A tryptophan on a helix, with a second tryptophan, a tyrosine and several arginines nearby, marks the binding site on this WXG100 family type VII secretion target from Streptomyces. The binder is a helical minibinder of 94 residues, and each step makes one change to the running best. All structures and effects on binding described here are computed predictions, with none measured in a laboratory.

Target sequence: MAHTLDELVAMQRAADQARNRVEELRDSFGPPAHHTWTDVQTDTYETAWRAWRDLARDVQAAVTRYAKDEEKPRNAVEEEVRRTARHPPPAP

Starting binder: MSKKEEDKKILKEFIKFAEEIVAAESHEEEDKIKEEAAKKFGKDIAFKIAAAAYDYFVLLIAGSDLSEEEIAEKMKKELEDVLDVVKELRRKAQ

In silico complex, binder last:
Amino acid sequence: MAHTLDELVAMQRAADQARNRVEELRDSFGPPAHHTWTDVQTDTYETAWRAWRDLARDVQAAVTRYAKDEEKPRNAVEEEVRRTARHPPPAP
Amino acid sequence: MSKKEEDKKILKEFIKFAEEIVAAESHEEEDKIKEEAAKKFGKDIAFKIAAAAYDYFVLLIAGSDLSEEEIAEKMKKELEDVLDVVKELRRKAQ
Repeated sequence: MAHTLDELVAMQRAADQARNRVEELRDSFGPPAHHTWTDVQTDTYETAWRAWRDLARDVQAAVTRYAKDEEKPRNAVEEEVRRTARHPPPAP
Repeated sequence: MSKKEEDKKILKEFIKFAEEIVAAESHEEEDKIKEEAAKKFGKDIAFKIAAAAYDYFVLLIAGSDLSEEEIAEKMKKELEDVLDVVKELRRKAQ
């Protein structure tokens, strides 16, 4: 299915939120190399990681397809989507 | 084989497992790799290896100011920290 640029940005924002969740858990539980996480902590972190990885892969695939369909350089599309997504969407 | 040479070999194994996790195409493939690492080093060490791979994947895909080479070096440094855990366990066992 083809995506608009606005849809790519929305997907990127969702991926960024999932990334932030992964980072928050890591910060809360402490660096894994220096801590022994409980089974609950590990399961919670890995669930968040899997959710983020799926979203990140979806964004990468959609950016690639959009760039091909629009005959634009992939890197340019990727940079625009990431830049735009770093800002919250405009208030309604 | 000296302790330094053994440590380098263990680090190479850590890097190999981490790279396989990054390259995994499914959650099932990732889980199999983590299970193999757990057979060699135990569940705790295997999770620490996976966490380093996750950090690498985050930086590579989500974007950062770092080059791919710098990101790989950060992953290697995290894996060196995991090796330090192994070294500590060996020291305590003596």

How does the D31N variant bind the target compared with the running best, at this point the starting design?

Prediction: It is expected to bind about as well. Asp31, on the binder's second helix, forms a salt bridge with target Arg50, whereas the neutral asparagine finds no lasting partner. A backbone hydrogen bond from binder Ile61 to target Arg82 also disappears. Neither link seems essential here, and the starting design stays.

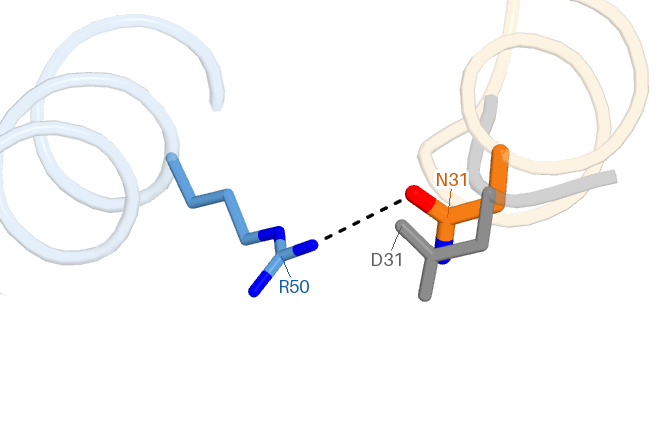
D31N near target Arg50, with the old side chain in gray, the new one in orange and the target residue in blue. The close-ups each come from a single predicted structure, whose polar contacts are dashed; some don't hold up in repeat predictions, and the text doesn't count them.

Which binds the target more strongly, D81A or the running best?

Prediction: Neither; they look equivalent as modelled. Asp81, on the binder's fourth helix, rests against target His34, while the shorter alanine only grazes target Ala33. The His34 contact appears to contribute little, and the change is set aside.

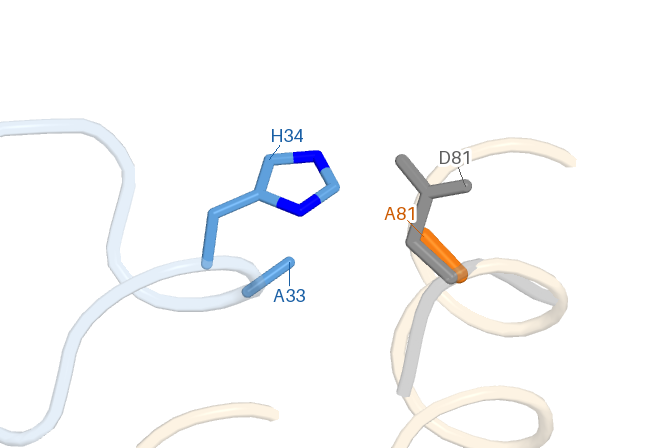
D81A beside target Ala33 and His34.

Where does the D44E variant land relative to the running best?

Prediction: On par. Asp44, on the binder's third helix, hardly reaches target Thr36. Glutamate carries the same charge one carbon farther out and forms a hydrogen bond with it. Such bonds compete with water, which may explain the lack of benefit. The binder keeps Asp44.

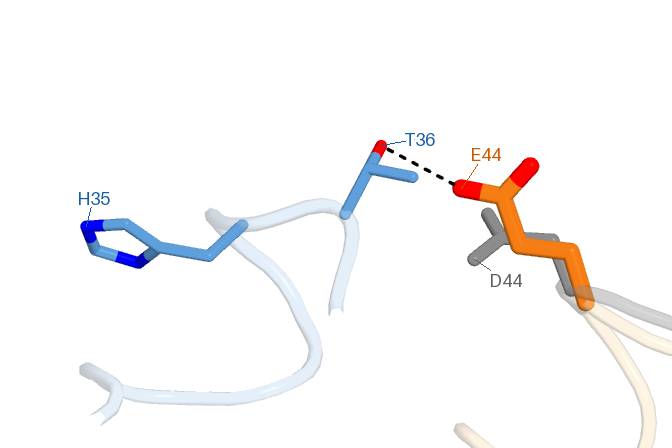
D44E with target His35 and Thr36.

How does E78I bind compared with the running best?

Prediction: Its computed binding is much the same. Neither glutamate nor isoleucine at this position on the binder's fourth helix keeps hold of the target. Elsewhere, binder Asp65 gains a salt bridge with target Arg86, and binder Asp84 takes over the contact with target His34 as binder Asp81 shifts to target Ala33. The rearrangement brings no clear gain, so the change is dropped.

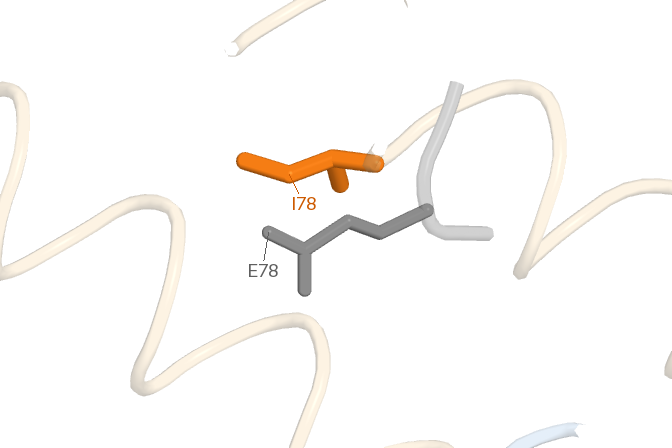
E78I, with the old binder laid onto the new pose and no target residue near enough to draw.

Between Y54H and the running best, which binds more strongly?

Prediction: The variant is predicted to be stronger. Tyr54, on the binder's third helix, lies against target Tyr45 and Trp49. Histidine preserves both contacts and hydrogen bonds to both residues as well, so its smaller ring, with two nitrogens, probably suits these polar aromatics better.

Binder His27 also settles against target Asp54, and the backbone of binder Ala51 bonds to target Arg26, while binder Ile21 and Val22 lose their backbone bonds to target Arg53. Y54H is carried forward.

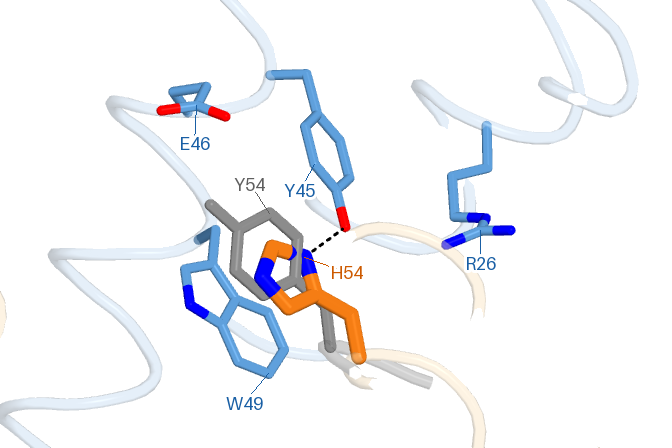
Y54H among target Arg26, Tyr45, Glu46 and Trp49.

Where does A51F land relative to the running best?

Prediction: Below it. Ala51, on the binder's third helix, touches target Pro32 and makes a backbone hydrogen bond to target Arg26. Phenylalanine spreads across target Arg26, Pro32, Trp37 and Tyr45, but that bond is lost, as are the bond from binder Glu30 to target Trp49 and the contact of binder Asp81 with target His34. The ring may wedge apart surfaces that fit closely around alanine, which stays.

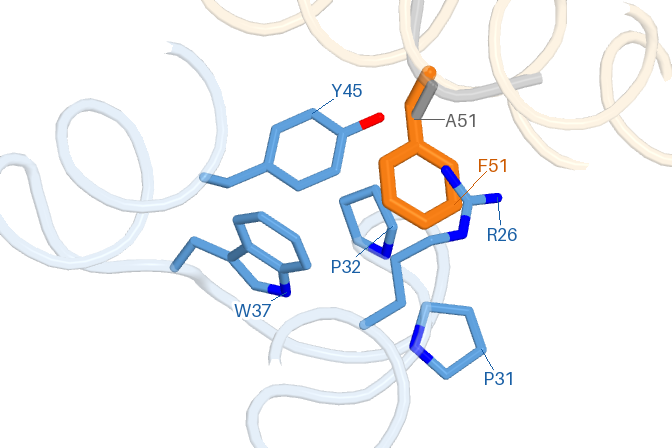
A51F with target Arg26, Pro31, Pro32, Trp37 and Tyr45.

How does the F57L variant bind compared with the running best?

Prediction: It is predicted to bind far more tightly. Phe57, on the binder's third helix, contacts target Trp49, Trp52 and Arg53, and leucine retains only Trp49. Binder Ala24 loses its backbone bond to target Arg53, and binder Glu30 loses its links to target Trp49 and Arg53.

These losses do not explain the gain. One possibility is that leucine fits beside the tryptophans with less crowding than a rigid ring. The running best now carries Y54H/F57L.

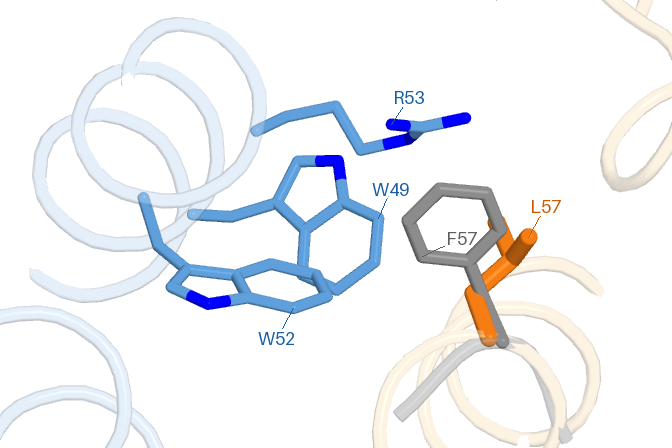
F57L facing target Trp49, Trp52 and Arg53.

Which is the stronger binder, D55I or the running best?

Prediction: Neither has a computed advantage. Asp55, on the binder's third helix, forms a salt bridge with target Arg26. Isoleucine leans against that arginine instead, and binder Val58 gains contact with target Trp49. Nonpolar packing may make up for the lost charge pair. The binder retains Asp55.

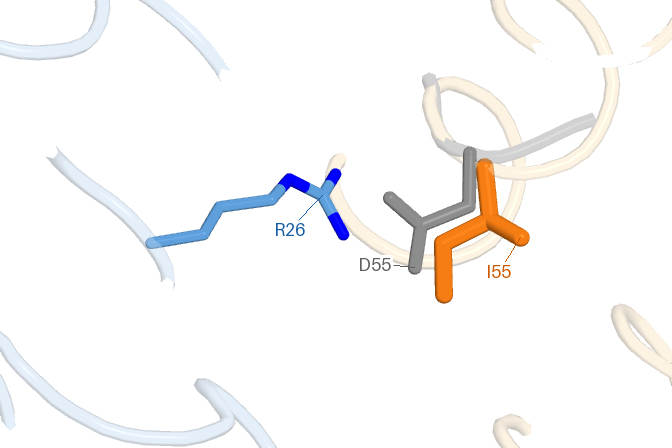
D55I next to target Arg26.

Where does D81E stand against the running best?

Prediction: Level with it. In the running best, binder Asp81 only brushes target Ala33 and His34, and the longer glutamate does the same. As with alanine earlier, the choice of side chain seems to matter little, and aspartate remains.

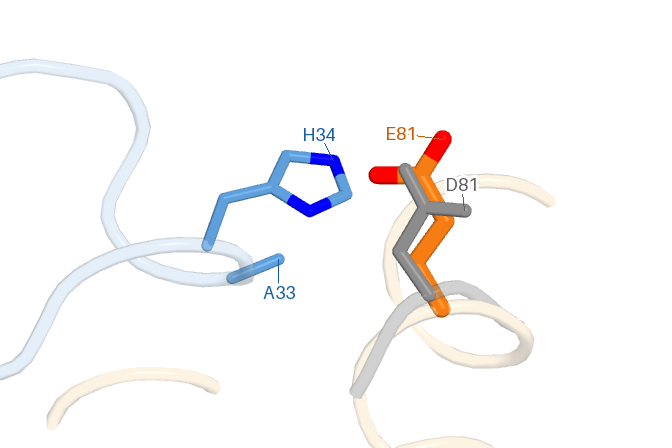
D81E near target Ala33 and His34.

How does L60I bind relative to the running best?

Prediction: Its modelled binding is about equal. Leu60, on the binder's third helix, makes a glancing contact with target Arg82 that isoleucine does not sustain. Binder Val58 gains contact with target Trp49, and target Arg53 trades binder His27 for binder Ile61. Position 60 appears peripheral, and the change is not kept.

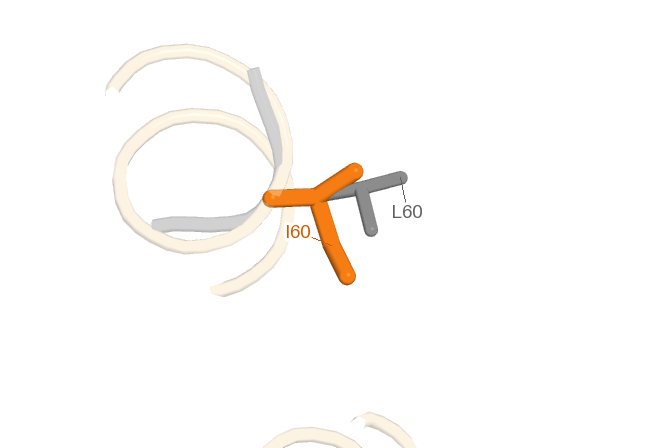
L60I, with no target residue close enough to be shown.

Which binds more strongly, H27W or the running best?

Prediction: The running best is expected to bind more strongly. His27, on the binder's second helix, nestles against target Arg50, Arg53 and Asp54 and hydrogen bonds to the aspartate. Tryptophan keeps all of this and reaches target Trp49, while binder Val58 and Ile61 add packing. However, binder Ala24 loses its backbone bond to target Arg57, suggesting that the larger ring disturbs the neighbouring binder loop. Histidine stays.

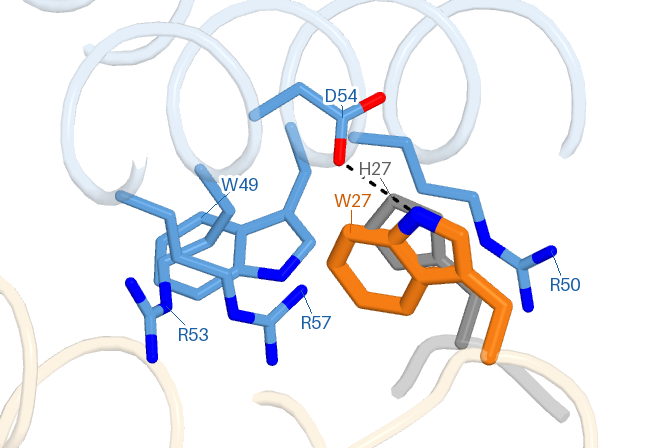
H27W with target Trp49, Arg50, Arg53, Asp54 and Arg57.

Where does the V82F variant land relative to the running best?

Prediction: Far below it. Val82, on the binder's fourth helix, scarcely meets target Ala33, while phenylalanine sits against it. That difference cannot account for so large a drop. The ring may strain the packing of the binder's own helices or their approach to the target. Valine is retained.

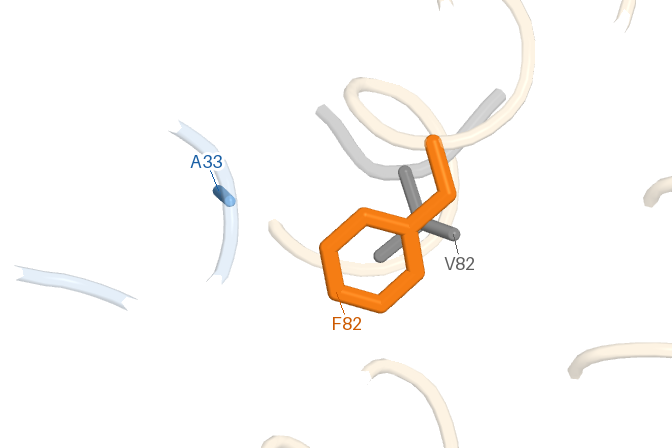
V82F beside target Ala33.

How does D55P bind compared with the running best?

Prediction: It is predicted to bind more weakly. Proline replaces the salt bridge from binder Asp55 to target Arg26 with simple packing. Isoleucine makes that trade without penalty, so the likelier cause is proline itself, which lacks a backbone amide hydrogen and tends to distort helices. New hydrogen bonds from binder Ala24, Glu25 and Glu30 to the target do not compensate, and the change is dropped.

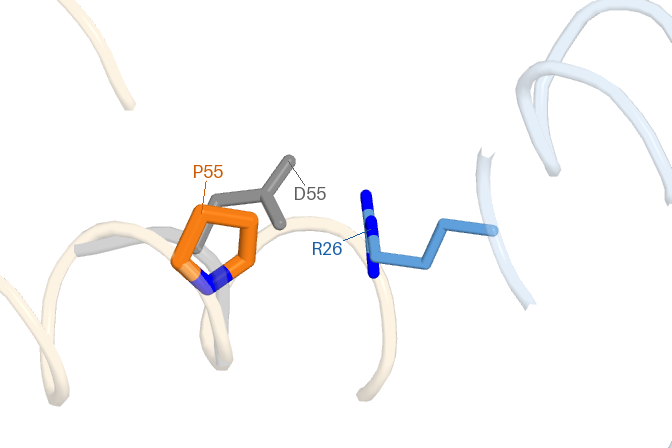
D55P alongside target Arg26.

Between D31E and the running best, which holds the target more strongly?

Prediction: They are modelled as equivalent. Glutamate preserves the salt bridge that binder Asp31 makes with target Arg50, but also comes near the like charge of target Glu46. Together with the asparagine step, this suggests a tolerant position. The running best is unchanged.

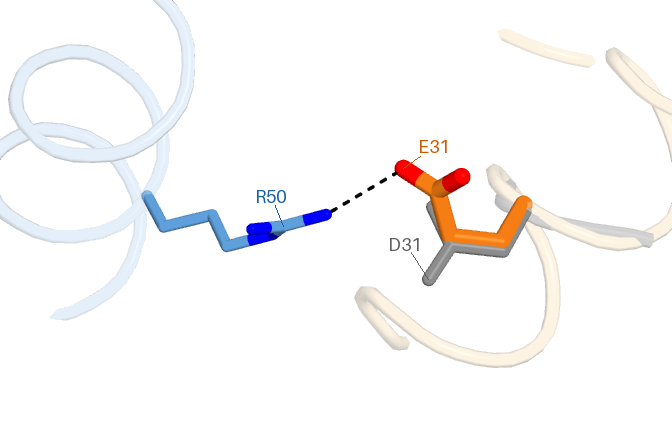
D31E with target Glu46 and Arg50.

Where does I61D stand relative to the running best?

Prediction: Above it. Ile61, on the binder's third helix, touches target Trp52 and makes a backbone hydrogen bond to target Arg82. Aspartate keeps both and forms salt bridges with target Arg19, Arg82 and Arg86, also resting against the first and adding a backbone bond to the last. Attraction to this positive cluster probably outweighs repulsion from nearby target Asp16.

Elsewhere, binder Glu25, Glu30 and Phe47 gain target contacts, while binder His27, Lys48 and Ala51 give some up. The running best becomes Y54H/F57L/I61D.

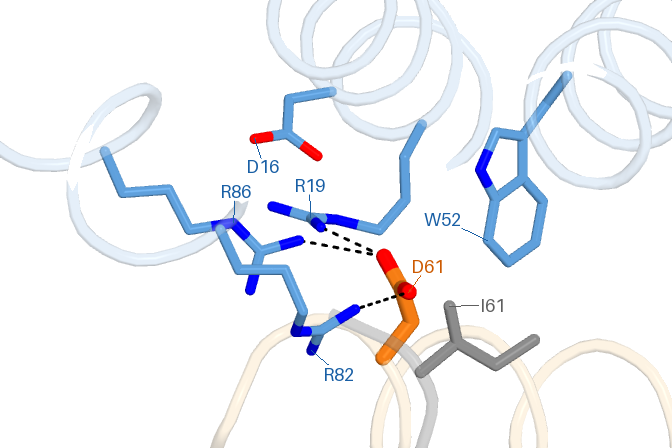
I61D, with the old binder laid onto the new pose, among target Asp16, Arg19, Trp52, Arg82 and Arg86.

How does the L57F variant bind compared with the running best?

Prediction: Its computed binding is weaker. Binder Leu57 now contacts target Trp49 and Trp52, and restoring phenylalanine adds target Arg53. Binder Lys48 and Ala51 recover hydrogen bonds, but binder Ala24 and Glu25 lose their backbone bonds to target Arg57, and binder Phe47 leaves target Pro32. In both comparisons the ring touches more of the target yet ranks lower, consistent with a poorer fit. Leucine stays.

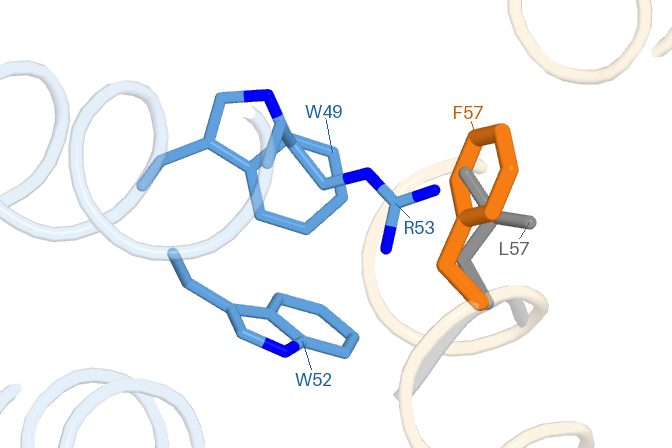
L57F against target Trp49, Trp52 and Arg53.

The best design overall carries Y54H/F57L/I61D. It ranks far above the start, and its interface is predicted with confidence.

Final binder: MSKKEEDKKILKEFIKFAEEIVAAESHEEEDKIKEEAAKKFGKDIAFKIAAAAHDYLVLLDAGSDLSEEEIAEKMKKELEDVLDVVKELRRKAQ

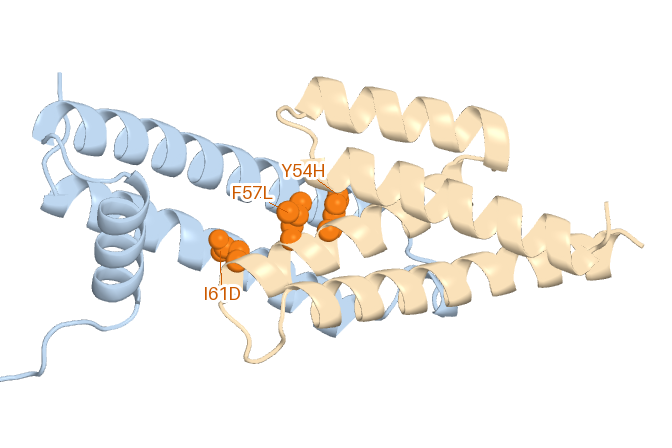
The whole final complex, with the target in pale blue, the binder in pale orange and the side chains that differ from the start as orange spheres.

Against this target, the predictions favor an interface built around the binder's third helix. They prefer histidine to tyrosine at position 54, where it both packs and hydrogen bonds with target Tyr45 and Trp49, and leucine to phenylalanine at 57, beside target Trp49 and Trp52. At 61 they favor a negative side chain facing target Arg19, Arg82 and Arg86. Binder Phe47, Lys48 and Val58 supply further packing, and binder Lys34 pairs with target Glu46, though no step tests their importance.

The predictions also favor keeping a small alanine at binder position 51, histidine at 27 and valine at 82, and they are indifferent to the changes tried at 31, 44, 60, 78 and 81. Position 55 accepts either aspartate or isoleucine against target Arg26. What they disfavor is proline at that position and larger aromatic side chains at 27, 51, 57 or 82, even when those rings reach more of the target.